# A helical minibinder against a peptidase M15A domain

The starting design is a 77-residue minibinder that lays its first two helices against the target, a peptidase M15A C-terminal domain-containing protein.

Target sequence, possibly one domain of the protein: MLNKYFKRKEFACRCGCGTSTVDAELLQVVTDVREHFGVPVVITSGHRCSNHNRRVGGAASSMHMTGKAADIKVSGVLPSTVATYLEEKYPSQYGIGRYNSFTHIDVRDGKARWRG

Starting binder: NQNLSPEERELLYKLEALMDAMEHAQTMREVADIYDAFENVGEIYANTPSGRAEYRRERRKMKRIMRRQKRRVRAAQ

Modelled complex:
Amino acid sequence: MLNKYFKRKEFACRCGCGTSTVDAELLQVVTDVREHFGVPVVITSGHRCSNHNRRVGGAASSMHMTGKAADIKVSGVLPSTVATYLEEKYPSQYGIGRYNSFTHIDVRDGKARWRG
Amino acid sequence: NQNLSPEERELLYKLEALMDAMEHAQTMREVADIYDAFENVGEIYANTPSGRAEYRRERRKMKRIMRRQKRRVRAAQ
């Protein structure tokens, strides 16, 4: 049990390798999203081992491979609304990616913004 | 059982949100990602007292939704 909203297995790599690294800073950020919107946050992609990352077309330096990234959906909330919230809360920090069906957040050193 | 713990309730709400997301999936990648997330949450739920009794029904319901949605997505290509 990571906290009252998230279990480590929700972030597990889906290839079956058993890897489920979750960075503590990432966990705090997704928990803040859960608390802000007041509705469930689902992790559609968390930790990716190198094999799984390659299979889904992830970058070789993907923050998902170190447990520092999550792709999330917030129940009943548009991905763009989630991204806007994160950008407003963390204007000089983190990687935030805007996708049609999910929002990407990672706790990299520095700042990155993009559309996928 | 309708007396879910707060943790059981959070898990069930996530399963319901994933079933709703599956009904609106528009690509095979979305279908796969949503089902994978459902299995992650579902395995946790299945190990709770309430989920042990209820998860198989929820899983069957999700698989039925997923099969229907795969057909819709494939037909739209």
């Amino acid at each position: 049990m990571l906290n009252k909203y998230f279990k480590r297995k929700e972030f597990a790599c889906r290839c079956g390798c058993g890897t489920s690294t979750v960075d503590a800073e990432l966990l705090q950020v997704v928990t803040d999203v859960r608390e802000h919107f007041g509705v469930p946050v689902v992790i559609t992609s968390g930790h990716r081992c190198s094999n799984h990352n390659r299979r889904v077309g992830g970058a070789a330096s993907s923050m998902h491979m170190t447990g520092k990234a999550a792709d999330i959906k917030v129940s009943g909330v548009l991905p763009s609304t989630v991204a806007t919230y994160l950008e407003e809360k963390y204007p000089s920090q983190y990687g935030i990616g805007r996708y049609n069906s999910f929002t990407h957040i990672d706790v990299r050193d520095g700042k990155a913004r993009w559309r996928g | 059982n309708q007396n879910l713990s707060p943790e059981e309730r959070e898990l069930l709400y996530k399963l319901e949100a994933l079933m709703d997301a599956m009904e609106h999936a528009q690509t095979m990648r979305e279908v796969a990602d949503i089902y994978d997330a459902f299995e992650n949450v579902g395995e946790i739920y299945a190990n709770t007292p309430s989920g042990r009794a209820e998860y198989r029904r929820e899983r069957r319901k999700m698989k039925r939704i997923m099969r229907r949605q795969k057909r819709r997505v494939r037909a739209a290509q």

On helix 1, binder E7, E10 and K14 form salt bridges with target K7, R34 and E10, respectively, while binder Y13 and L18 cover target P40 and V42. Helix 2 runs past the target's basic K9 and R14. The structures and all effects on binding described here are computed predictions, not measurements.

## Along helix 2

Following N40V, the binder is predicted to bind much more strongly. The asparagine hydrogen-bonds to target R14 and to the target backbone at K9 and A12. Valine gives up those bonds but still rests against K9 and R14, which suggests that a nonpolar surface suits the aliphatic stems of these side chains. This mutant becomes the running best.

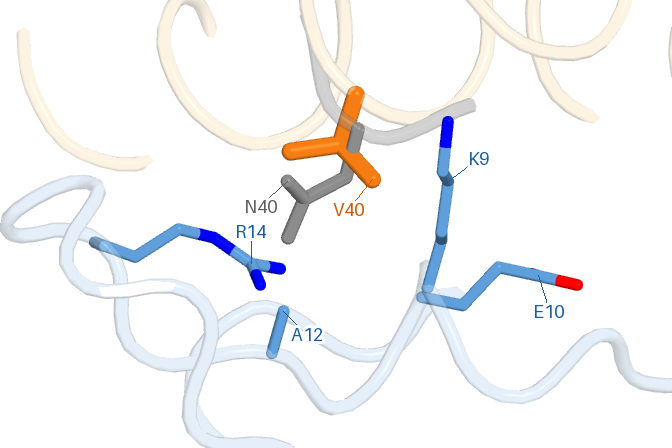
N40V beside target K9, E10, A12 and R14, with the old side chain gray, the new one orange and target residues blue. Throughout, dashed lines are the polar contacts of just the one model drawn; the text goes by what most predictions agree on, which may be fewer bonds.

R29G makes the binder bind better in the prediction, and is carried forward. Neither arginine nor glycine does more than graze target V56, so local contacts do not explain the gain. Helix 1 picks up contacts with target P40 and S75, while binder E7 loses its salt bridge to target K7.

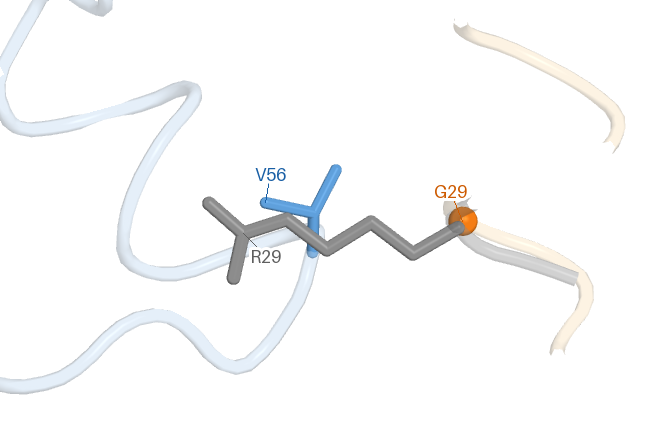
R29G near target V56, with the old binder laid onto the new pose.

## The latter half of helix 1

The predicted effect of H24E on binding is unfavorable. Glutamate touches target N100 and S101 as histidine does, but binder D20, a turn away, loses its salt bridge to target K73. A second acid so close may disturb that pairing.

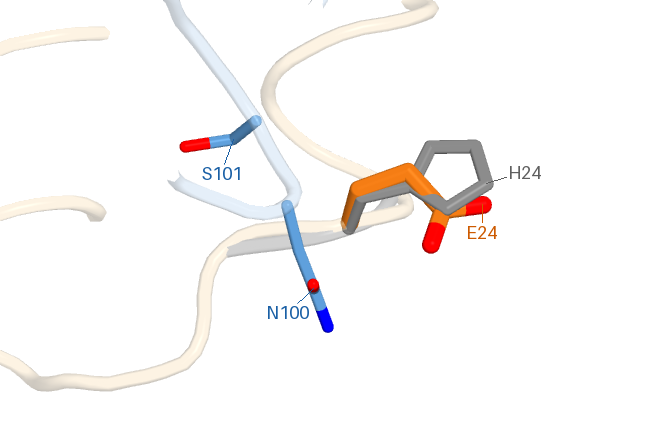
H24E beside target N100 and S101.

With A17E, modelled binding is greatly diminished. Alanine sits against target S75, and glutamate reaches on to target V42 and K73, forming a salt bridge with the lysine. Binder D20, A21 and H24 each lose a contact, however, as though the longer side chain unseats this end of the helix.

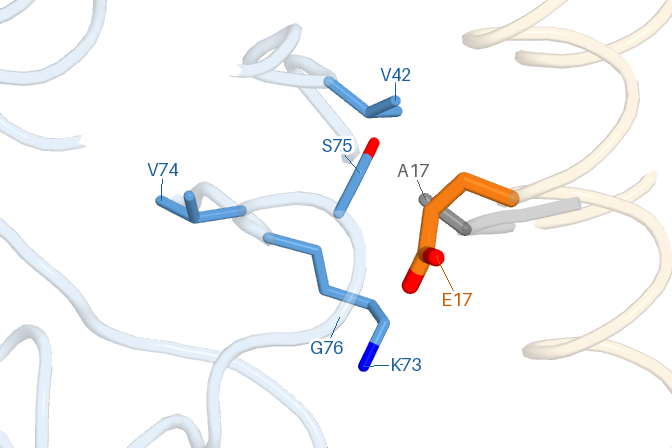
A17E among target V42, K73, V74, S75 and G76.

## The patches around target K9, K73 and S101

Following V40W, the binder is expected to bind about as strongly as before, so valine stays. Tryptophan keeps the contact with target K9 and adds target E10. Elsewhere, binder D36 gains a salt bridge to target R14, while binder K14 loses its hydrogen bond to the backbone of target Y5. The site apparently accepts extra bulk without rewarding it.

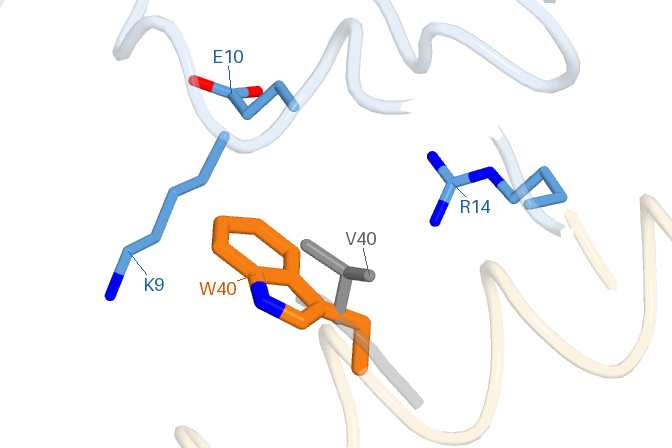
V40W beside target K9, E10 and R14.

D20Y makes predicted binding worse. The aspartate on helix 1 lies against target K73 and pairs with its charge, whereas tyrosine finds no lasting partner. Losing that pair is the likely cost, though helix 1 also gives up contacts with target P40 and S75.

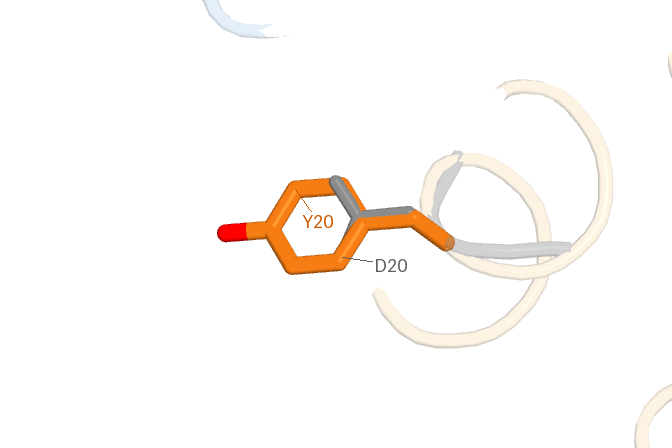
D20Y, with the old binder laid onto the new pose and no target residue close enough to draw.

For E30L, early in helix 2, the computed effect is unfavorable. Leucine preserves the contact with target F102 but cannot replace glutamate's hydrogen bond to target S101. This spot seems to want a polar tip as well as a surface to lean on.

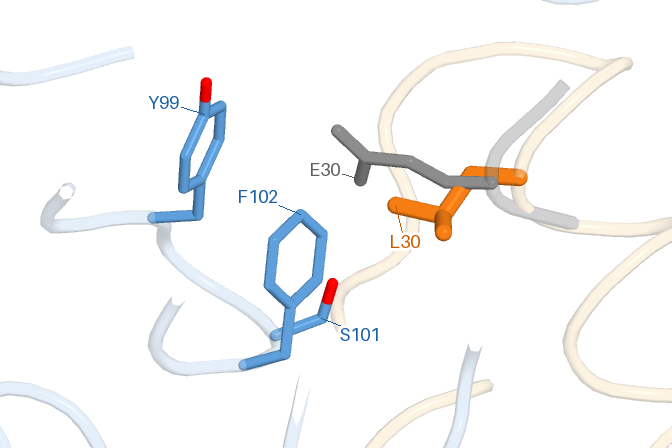
E30L near target Y99, S101 and F102.

## Mid-helix 1 and the far end of helix 2

The next mutant combines E16L and I44D, and predicted binding is enhanced. Binder position 16 has no stable contact with the target in either form. At 44, an isoleucine lying against target K7 and K9 becomes an aspartate that forms salt bridges with both. Charge complementarity is the plausible explanation, though the two substitutions are not separated here. Both join the running best.

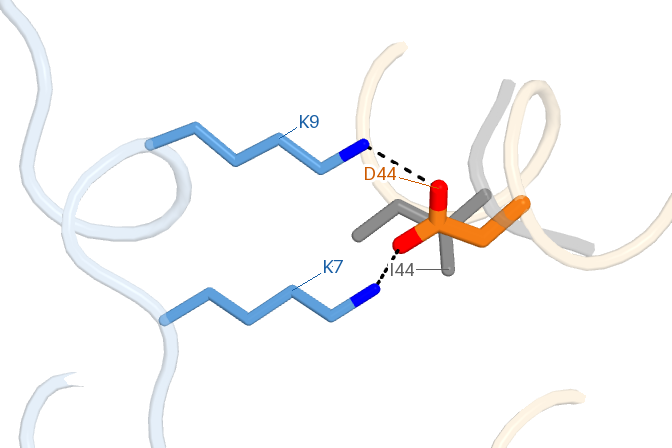
I44D beside target K7 and K9.

Following A17E on this new background, the binder is predicted to bind more weakly. Glutamate again extends beyond target S75 to V42 and a salt bridge with K73, now also touching target V74 and hydrogen-bonding to the backbone of G76. These additions may not repay the cost of fitting a long, charged group where alanine sat.

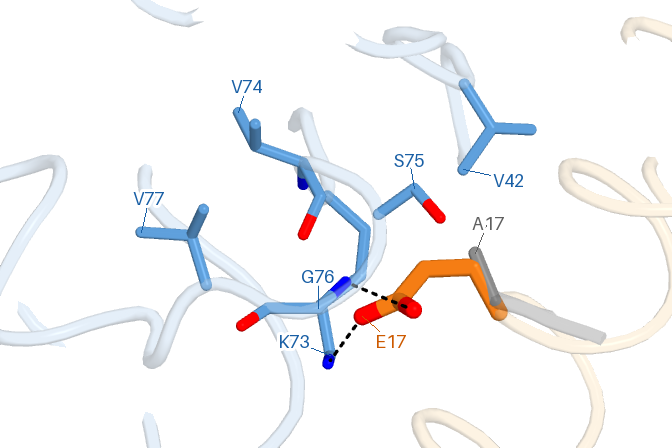
A17E among target V42, K73, V74, S75, G76 and V77.

K14F makes the binder bind far worse in the prediction. Phenylalanine still covers target P40 and V42, but lysine's salt bridge to target E10 is gone, as is the neighboring one between binder E10 and target R34. Lysine probably serves twice here, with its stem on the nonpolar patch and its amine on the acid.

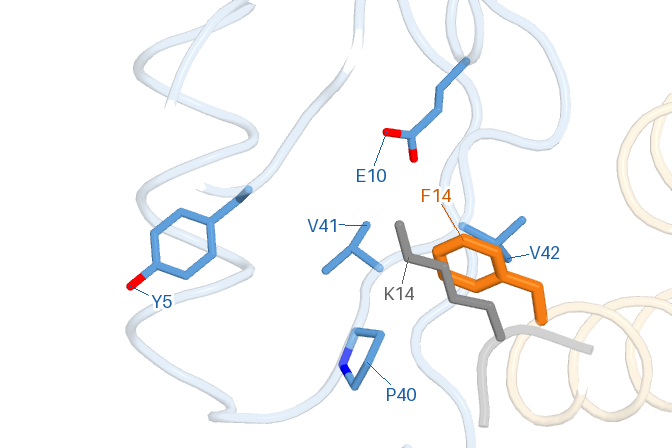
K14F near target Y5, E10, P40, V41 and V42.

## The middle of helix 2

The modelled effect of A37W is unfavorable. Alanine only brushes target R14, I43 and T44, while tryptophan presses against target K9, E10 and R14. Binder I34 and D36 lose their contacts with target T44 and R14, respectively, so the ring may be crowding its neighbors off the surface.

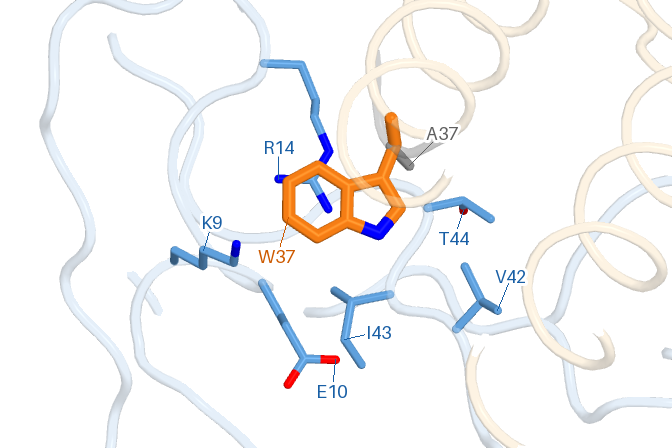
A37W among target K9, E10, R14, V42, I43 and T44.

With D33K, predicted binding is sharply diminished. Aspartate lies against target R14 and hydrogen-bonds to target H52. Lysine trades these for a salt bridge to target D71 and contact with F102, but brings its positive charge close to target R48. That repulsion and the lost hydrogen bond probably outweigh the new pair.

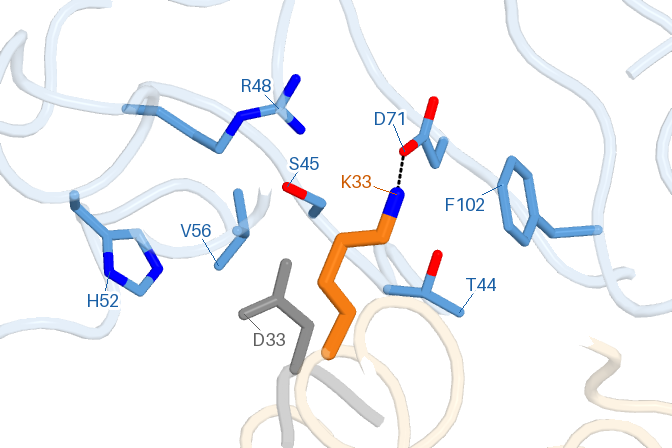
D33K with surrounding target residues, including R48, H52, D71 and F102.

## Helix 1, the following loop and helix 3

Following K14I and A25T together, the binder is expected to bind more weakly. Isoleucine keeps target P40 and V42 covered but cannot pair with target E10, and binder E10 again loses target R34. In the loop, either residue at 25 scarcely reaches target S101. The resemblance to K14F points toward the missing lysine, although a share for A25T cannot be excluded.

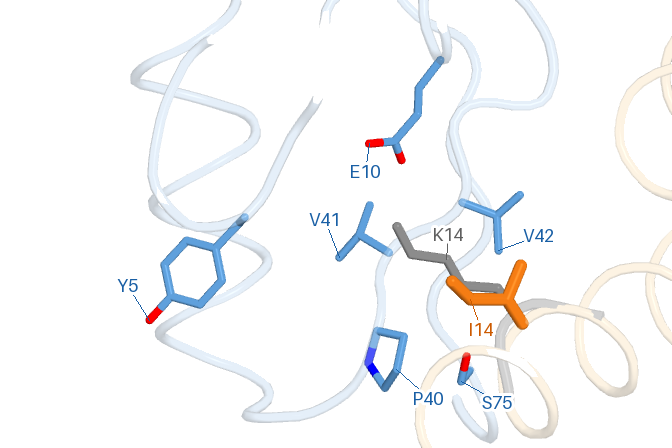
K14I near target Y5, E10, P40, V41, V42 and S75.

S50G with R57K makes little difference to computed binding, and the pair is not kept. Both positions lie on helix 3, and neither holds a contact with the target before or after.

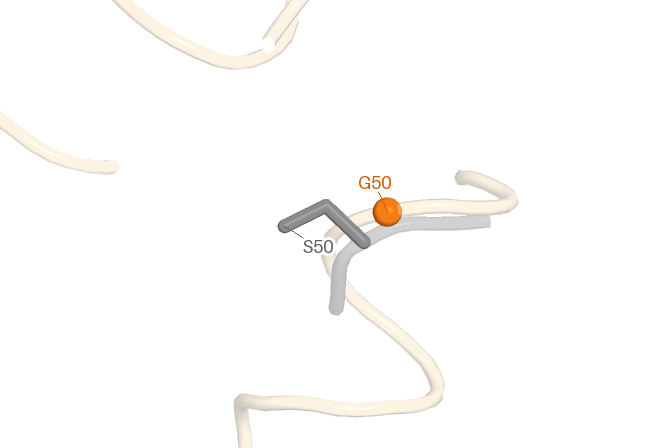
S50G, with no target residue close enough to draw.

## The edges of the interface

The predicted effect of H24S is roughly neutral, and histidine stays. Serine still meets target N100 and S101, although binder E30 loses its hydrogen bond to the latter. Set beside H24E, this suggests that the ring is dispensable and that glutamate's charge is the trouble.

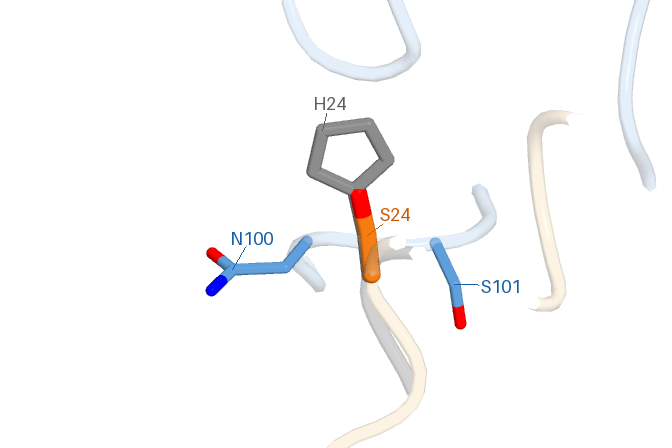
H24S beside target N100 and S101.

With D44P, modelled binding is diminished. The salt bridges to target K7 and K9 disappear, leaving a glancing contact with K9. This fits a useful role for the acid, though proline could also strain helix 2.

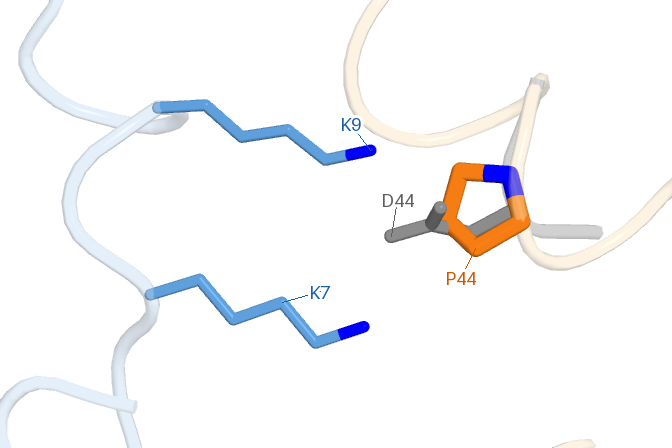
D44P beside target K7 and K9.

Following Y13N, the binder is predicted to bind about as strongly as before, and the running best is unchanged. Asparagine touches target P40 as tyrosine does, and binder D36 gains a salt bridge to target R14. The aromatic ring appears unnecessary here.

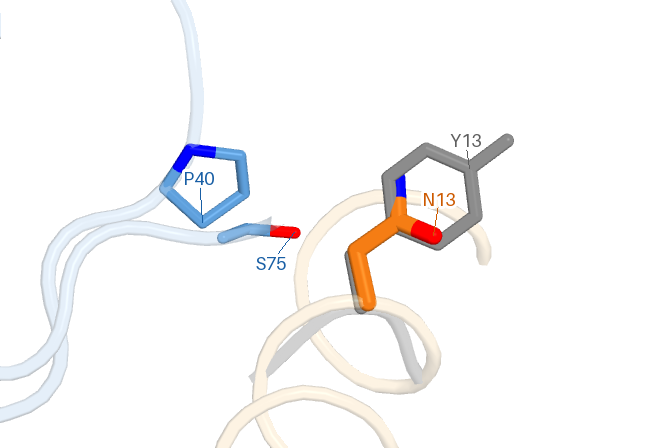
Y13N near target P40 and S75.

## The interface as a whole

The best design overall carries E16L, R29G, N40V and I44D. It is predicted to bind far better than the start, and its interface is modelled with confidence.

Final binder: NQNLSPEERELLYKLLALMDAMEHAQTMGEVADIYDAFEVVGEDYANTPSGRAEYRRERRKMKRIMRRQKRRVRAAQ

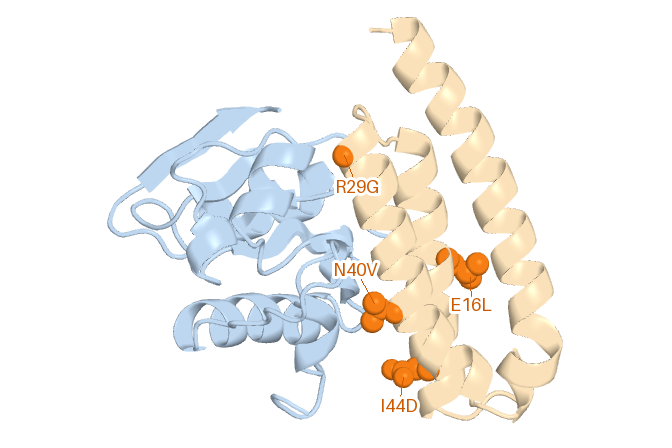
The final complex, with the target pale blue, the binder pale orange and the side chains that differ from the start as orange spheres.

The predictions favor two helices whose charges match the target's. On helix 1, that means a lysine at 14 lying across target P40 and V42 to reach target E10, and an aspartate at 20 for target K73. Binder E10 also pairs with target R34, though no substitution tests it directly. On helix 2, they favor glutamate at 30 for target S101, aspartate at 33 near target H52 and R14, a nonpolar side chain at 40 against target K9, and probably an acid at 44 for target K7 and K9.

Elsewhere, small residues do well: alanine is preferred to the larger replacements tried at binder positions 17 and 37, and glycine to arginine at 29. Positions 13 and 24 tolerate smaller, neutral polar side chains. The predictions argue against acids at 17 or 24, a positive charge at 33, proline at 44, and hydrophobic or aromatic replacements at 14, 20 or 30. A new contact, even a salt bridge, need not improve predicted binding, particularly when neighboring residues lose theirs.